# Designing a minibinder for a charged, partly nonpolar site

A charged protein surface poses an awkward chemical problem. Water already solvates its side chains well, so a binder must replace that water with accurately placed polar partners while covering whatever nonpolar surface is available. This site combined an arginine-rich helix with neighboring strands and loops bearing aspartates, glycines and a leucine.

The target was the Activator of Hsp90 ATPase homologue 1/2-like C-terminal domain-containing protein from the Rhizobium/Agrobacterium group.

Target sequence: MPASTIKVHVSHTYRVPPSVVYDAWLNPEIARRFLFATDDGHVIRADIDPHVGGRFFVVDRRPTGDAFHQGVFLELKRPQRMVFSFSVEEHDHNCDRVEINIEPLGGGSRLTLTHEMCAEWAEHEEKTRRGWAHVVAGLGRELEQQQMKATG

Starting minibinder, 90 residues: PSPEEERRLQRIEARDGMDELRGVVDLLAGYVAAKRAGKPVNRKDFETKVADFREVARSLLRNPELSEENRREVLESQAEVERLIELANQ

Modelled complex:
Amino acid sequence: MPASTIKVHVSHTYRVPPSVVYDAWLNPEIARRFLFATDDGHVIRADIDPHVGGRFFVVDRRPTGDAFHQGVFLELKRPQRMVFSFSVEEHDHNCDRVEINIEPLGGGSRLTLTHEMCAEWAEHEEKTRRGWAHVVAGLGRELEQQQMKATG
Amino acid sequence: PSPEEERRLQRIEARDGMDELRGVVDLLAGYVAAKRAGKPVNRKDFETKVADFREVARSLLRNPELSEENRREVLESQAEVERLIELANQ
């Protein structure tokens, strides 16, 4: 029987245009400050090759150990859309699929992230949602800090 | 996660939610100001921001780790957004 899937959805509203949001995901210097970062950890590696077929590898060092995040960019349409495979294993296996859409929203932007995962991983759905929710919120704080520097 | 870890995560989520709430309120106020100044505005964008605000506010008010101070701010923000909606309809 074909495996069913589940989709995790998060969204976030930003005060900056879609291009600024899009570029922050793909710039390692910015991304290391929010992408898979946790409050009690710090990102020690952010390798991002920002083109279709390029790989990313981000490591967050946490009190409980290093957390590995990797994937391959499947679609990159600046500034509104990116799609990538995703795995939390150190070695790439069958990866989940993540879609990000960024639309203009009255001088700002709205990011919608959808993570498609096999239904057999349903017990991880809430953890996955919470993780992405924190990532997109962290981007918001980082973008506000960047704007303050640019205007200050 | 342990009960202590769950409370820690909920506190992080409350902080994250308050940041988003404030940002969306600012964007809603910006729409009203632009409209009153006669600048071009997009009503669909305003409606989307209102929906986003309501979802964030609902999530925050369900969070048992939301501080009393922040709960008061969410309630005040709800009143402010209703005022902004009224102004946007004029």
């Amino acid at each position: 029987m074909p495996a069913s899937t589940i989709k995790v959805h998060v969204s976030h509203t930003y005060r900056v245009p879609p291009s600024v949001v899009y570029d922050a995901w793909l710039n390692p210097e910015i991304a290391r400050r929010f992408l898979f970062a946790t409050d009690d950890g710090h990102v020690i590696r952010a390798d991002i090759d920002p083109h279709v077929g390029g790989r990313f590898f981000v490591v967050d060092r946490r009190p409980t150990g290093d957390a590995f995040h990797q994937g391959v960019f499947l679609e990159l349409k600046r500034p509104q859309r990116m799609v990538f495979s995703f795995s939390v294993e150190e070695h790439d296996h069958n990866c989940d699929r993540v879609e990000i859409n960024i639309e203009p929203l009255g001088g700002g932007s709205r990011l919608t992230l959808t993570h498609e995962m096999c239904a057999e991983w349903a017990e991880h759905e809430e953890k996955t949602r919470r993780g992405w929710a924190h990532v997109v919120a962290g981007l918001g704080r980082e973008l506000e800090q960047q704007q303050m520097k640019a205007t200050g | 996660p342990s009960p202590e870890e769950e409370r820690r995560l909920q506190r992080i989520e409350a902080r994250d939610g308050m940041d988003e709430l404030r940002g969306v309120v600012d964007l809603l106020a910006g729409y009203v100001a632009a409209k009153r100044a006669g600048k071009p505005v997009n009503r669909k964008d305003f409606e989307t921001k209102v929906a986003d605000f309501r979802e964030v506010a609902r999530s925050l008010l369900r969070n048992p780790e939301l501080s009393e101070e922040n709960r008061r701010e969410v309630l005040e923000s709800q009143a402010e957004v209703e005022r902004l909606i009224e102004l946007a309809n004029q």

The binder's first helix ran across most of the site, while its second met the target's L105, G106 and R110. All structures and effects on binding came from computational prediction, and none was measured. Each trial was made on, and compared with, the current lead, meaning the best design up to that point.

## Trial 1: L27->V

Binder L27, on the first helix, only grazed the target's T13, Y14, R15 and G106. Shortening it to valine was predicted to be strongly damaging, and the starting design remained the lead.

The variant had no reliable binding pose. Such light contacts hardly explained the loss, although valine's shorter reach and lower helix propensity may have contributed.

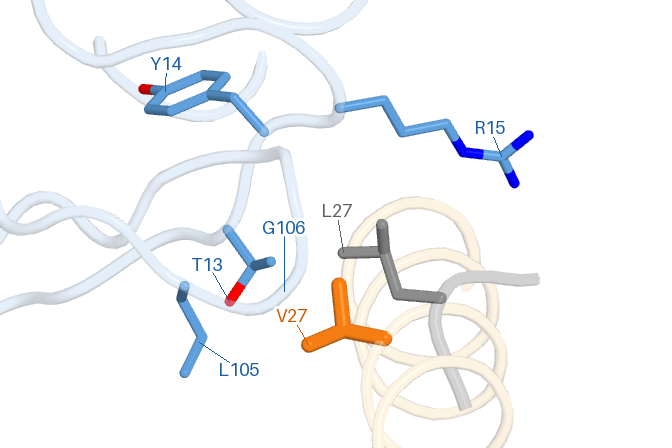
L27->V near target T13, Y14, R15, L105 and G106, with the old side chain gray, the new one orange and target residues blue. Dashes in these pictures mark polar contacts in a single prediction; the description keeps to bonds found in a majority of the models.

## Trial 2: R15->W

The binder's own R15, on the first helix, formed a salt bridge with target D39 but lay near the like charge of target R141. Tryptophan here was predicted to be severely damaging and was dropped.

No trustworthy complex emerged. Any relief from repulsion was probably outweighed by losing the salt bridge and introducing a bulky ring.

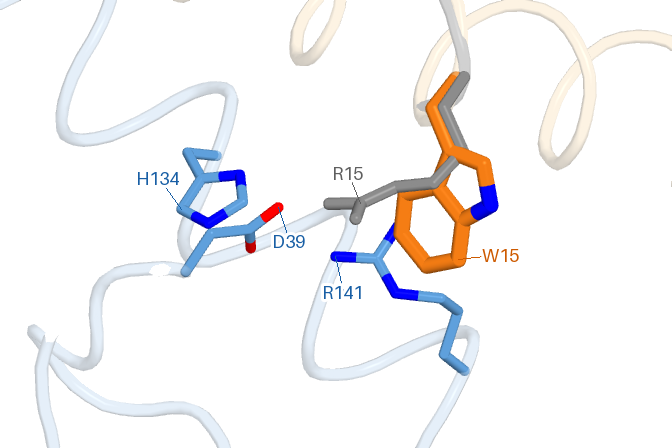
R15->W overlaid on the earlier pose, with target D39, H134 and R141.

## Trial 3: E20->Q

Binder E20, midway along the first helix, rested against target H12 and hydrogen-bonded to the backbone of T13. Its replacement by glutamine was predicted to be advantageous, giving a new lead.

Q20 stayed against H12 and now hydrogen-bonded to it in place of the T13 backbone. An amide can both donate and accept hydrogen bonds and is cheaper to desolvate than a carboxylate, which may have suited this strand.

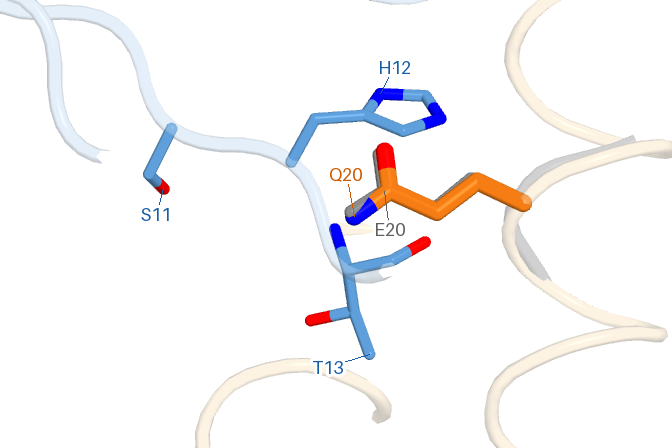
E20->Q beside target S11, H12 and T13.

## Trial 4: D45->N

On the second helix, binder D45 lay against target L105 and hydrogen-bonded to the G106 backbone. This exchange of acid for amide was predicted to be highly damaging, so D45 stayed.

The complex could no longer be modelled with confidence. Since the two residues are similar in size, the loop may have needed the carboxylate's stronger hydrogen-bond acceptance. Neutralizing an acid evidently had different consequences at different positions.

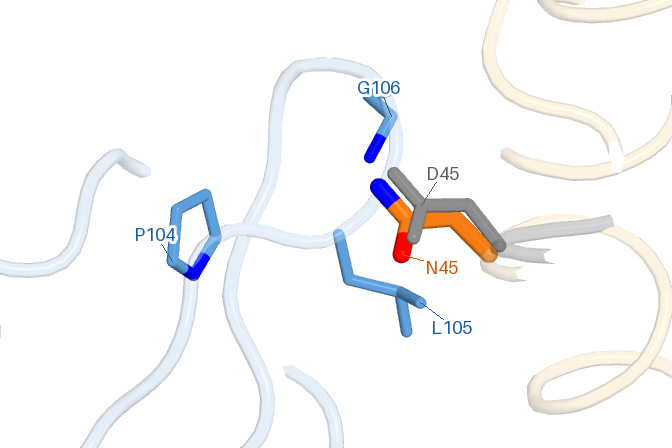
D45->N overlaid on the earlier pose, with target P104, L105 and G106.

## Trial 5: L9->D

Binder L9, early in the first helix, leaned on target R130. Aspartate in its place was predicted to be very damaging and was not kept.

D9 still touched R130 but formed no salt bridge. Binder E13 gained one with target R129 while approaching the like-charged E126, and binder D19 lost its packing against R141. Leucine probably served better by covering the hydrocarbon portion of R130: an arginine offers nonpolar surface as well as charge.

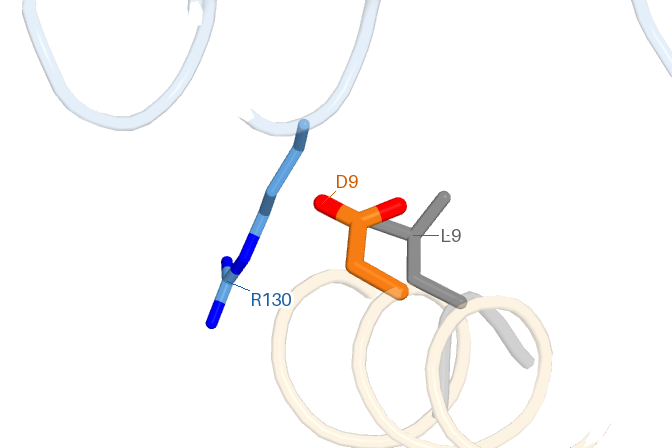
L9->D beside target R130.

## Trial 6: D16->E

Binder D16, on the first helix, hydrogen-bonded to target H134, sat against A137 and formed a salt bridge with R141. Lengthening it by one methylene was predicted to be strongly damaging, leaving the lead unchanged.

No dependable pose was found. With the charge conserved, geometry was the likely cause, since a longer side chain might not satisfy all three partners together.

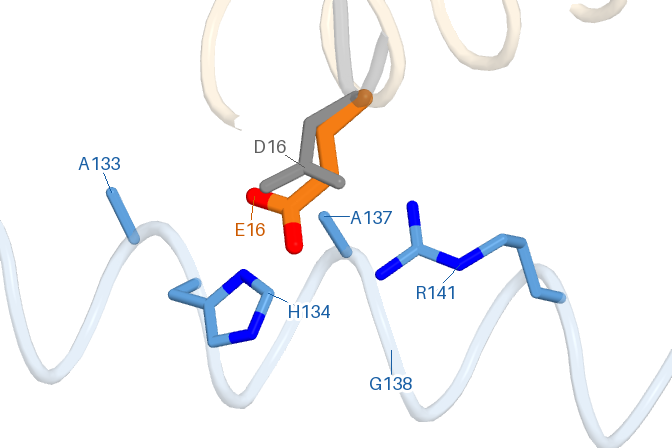
D16->E overlaid on the earlier pose, with target H134, A137 and R141.

## Trial 7: V24->L/D45->E/E80->Y

Binder V24 rested on target T13, D45 engaged L105 and the G106 backbone, and E80, on the third helix, had no consistent target contact. Together the mutations were predicted to be severely damaging, and all were discarded.

The binder's placement became uncertain. Longer side chains at 24 and 45 could have disturbed close fits, but no single mutation could be blamed.

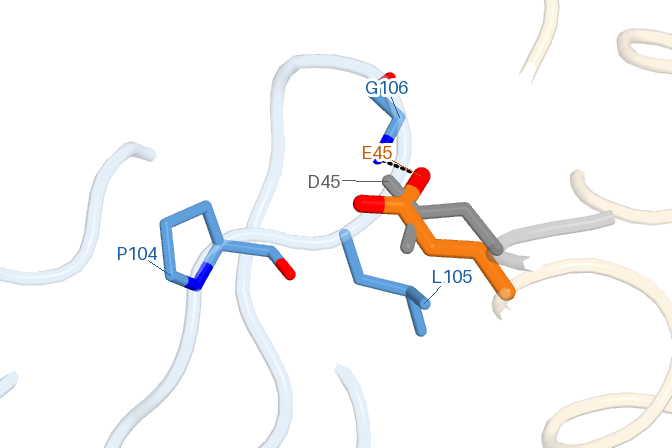
D45->E beside target P104, L105 and G106.

## Trial 8: G23->D

Binder G23, on the first helix, made only glancing contact with the target's R15. Placing aspartate there was predicted to be highly damaging, and glycine was retained.

The variant yielded no credible pose, despite the nearby positive charge. The carboxylate may have been too enclosed to stay solvated, yet poorly placed to pair with the arginine.

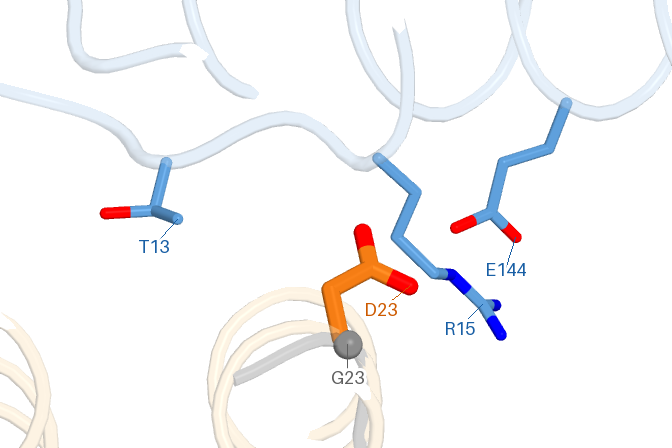
G23->D overlaid on the earlier pose, with target T13, R15 and E144.

## Trial 9: T48->Q

Binder T48, on the second helix, lay against target L105. Glutamine was predicted to be damaging, though not severely, and was set aside.

Q48 touched both L105 and R110, and binder E13 gained packing against target R130. Wider contact thus brought no predicted benefit, perhaps because a flexible polar amide was a poor neighbor for leucine.

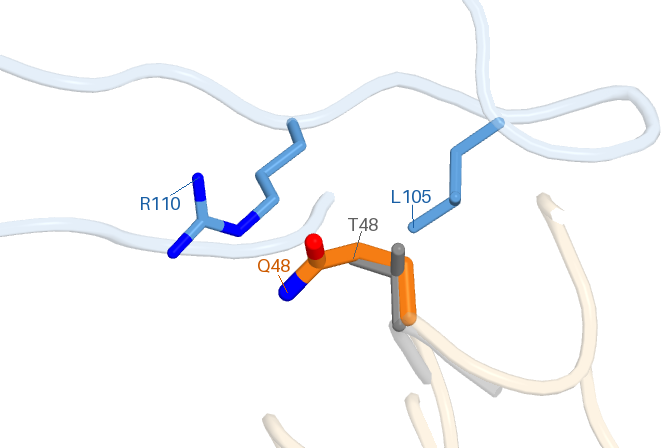
T48->Q beside target L105 and R110.

## Trial 10: D19->G/Q20->R/L27->I

On the first helix, binder D19 packed and formed a salt bridge with target R141, Q20 hydrogen-bonded to H12, and L27 now leaned on the target's R15. This combination was predicted to be very damaging and was rejected.

No reliable interface remained. Glycine removed an acid and may have weakened the helix, while arginine added positive charge facing an already basic site. Their effects could not be separated from that of isoleucine.

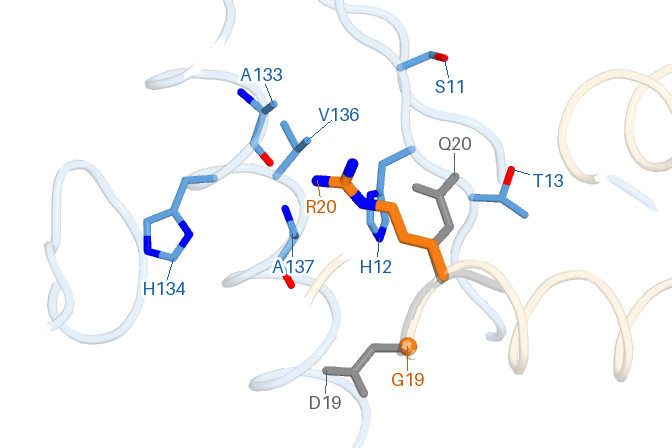
Q20->R and D19->G overlaid on the earlier pose, with target H12, T13, H134 and A137.

## Trial 11: R15->N/D16->W/D26->E

Binder R15 paired with target D39, D16 engaged H134, A137 and R141, and D26 packed and formed a salt bridge with the target's R15. Changing all three was predicted to be strongly damaging, so the lead stood.

The pose was again unresolved. Two salt-bridging groups had been removed and a large ring placed against the target helix. Either could plausibly explain the result, leaving the effect of D26->E unknown.

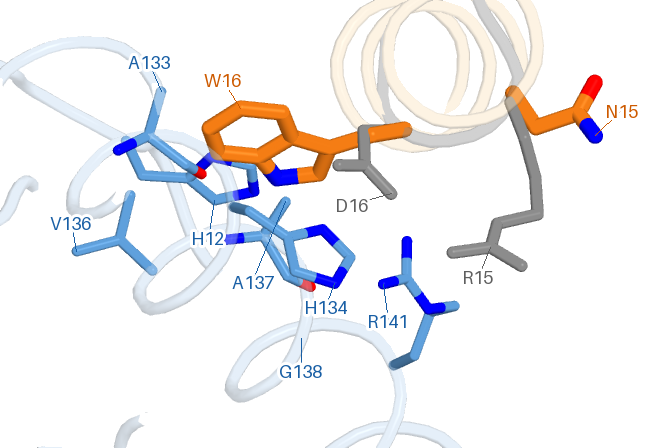
D16->W and R15->N overlaid on the earlier pose, with target H134, A137 and R141.

## Trial 12: D16->E/L28->A/A51->S

Binder D16 contacted target H134, A137 and R141, whereas L28 and A51, on the first and second helices, had no persistent target partners. The set was predicted to be severely damaging and was not adopted.

No convincing complex formed in the model. D16->E alone had behaved similarly, so it was a sufficient explanation, and the other mutations provided no evident rescue.

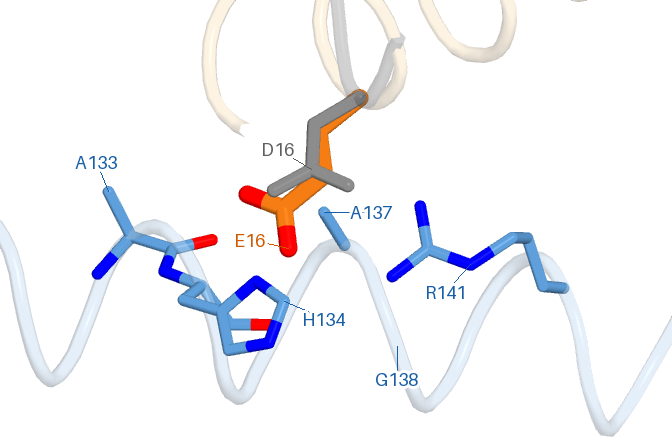
D16->E overlaid on the earlier pose, with target H134, A137, G138 and R141.

## Trial 13: T48->I

Binder T48 still rested on target L105. Isoleucine at this position was predicted to be advantageous and joined Q20 in the lead.

I48 kept the same partner. It preserved threonine's branched shape while replacing the hydroxyl with hydrocarbon. Taken with the glutamine result, this suggested that L105 was best matched by a nonpolar side chain.

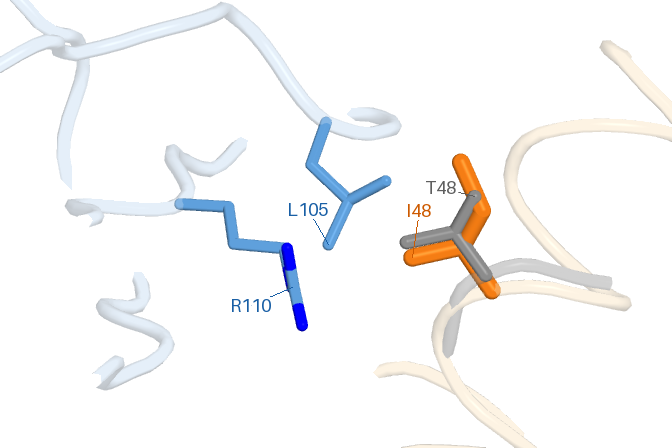
T48->I beside target L105 and R110.

## Trial 14: D19->E/G23->V/N70->D

Binder D19 formed a salt bridge with target R141, G23 just brushed the target's R15, and N70, on the third helix, made no lasting target contact. These mutations were together predicted to be strongly advantageous, and all entered the lead.

E19 kept the salt bridge, V23 settled against target Y14 and R15, and D70 still had no steady partner. Binder K49 gained packing against target G106, while L27 lost its packing against target R15. Valine may have filled a gap that suited hydrocarbon better than the aspartate tried earlier, but no variant isolated its contribution.

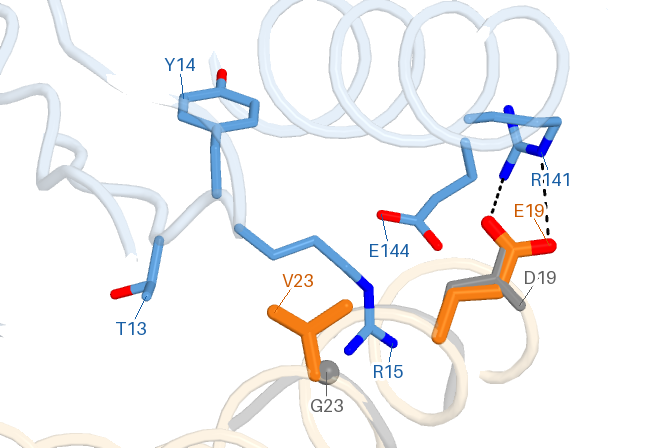
G23->V and D19->E among target T13, Y14, R15, R141 and E144.

## Trial 15: E6->K/E13->K/D45->N

Binder E6 and E13, on the first helix, both formed salt bridges with target R130, while D45 lay against L105 and G106 and hydrogen-bonded to the latter's backbone. The triple mutation was predicted to be highly damaging and was left behind.

The binder had no well-defined placement. Both lysines would be expected to repel R130, but D45->N had already been very damaging alone in an earlier prediction, so the cost of reversing the charges remained unknown.

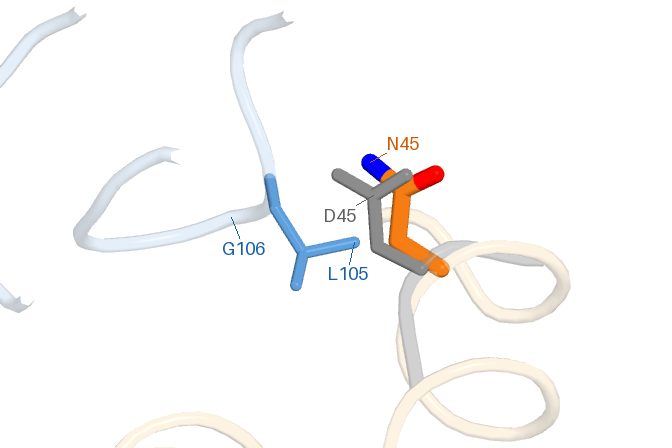
D45->N overlaid on the earlier pose, with target L105 and G106.

## The final design

The best design came from trial 14 and carried D19->E/E20->Q/G23->V/T48->I/N70->D.

Final sequence: PSPEEERRLQRIEARDGMEQLRVVVDLLAGYVAAKRAGKPVNRKDFEIKVADFREVARSLLRNPELSEEDRREVLESQAEVERLIELANQ

It was predicted to be much better than the start, with a confidently modelled interface. In this complex, binder Q20 touched target H12 but hydrogen-bonded to the T13 backbone, so its exact partner varied between models. Binder I48 reached both L105 and R110.

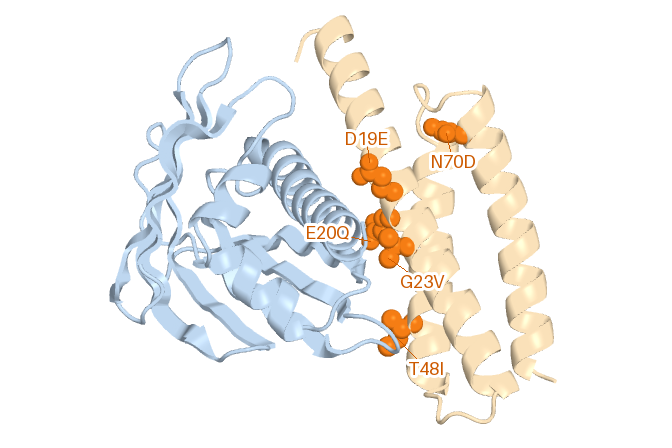
The whole final complex, with the target pale blue, the binder pale orange and side chains that differ from the start as orange spheres.

## What this target wants from a binder

The predictions favored precisely placed charges. The clearest cases were binder D16 against target H134, A137 and R141, binder D45 at the G106 backbone, and binder R15 opposite D39. Further salt bridges in the final model joined binder E6 and E13 to target R130, R8 to D40, E19 to R141, D26 to target R15, and D52 to R110, although none of these was tested alone.

Between the charges, the predictions favored nonpolar side chains: leucine at binder position 9 over target R130, isoleucine at 48 against L105, and leucine rather than valine at 27. Valine at 23, against target Y14 and R15, had support only as part of a combination. At position 20, a neutral amide was preferred to an acid beside target H12 and T13.

The predictions argued against lengthening binder D16, neutralizing D45, placing tryptophan at 15 or glutamine at 48, and introducing aspartate at 9 or 23 merely because a target arginine lay nearby.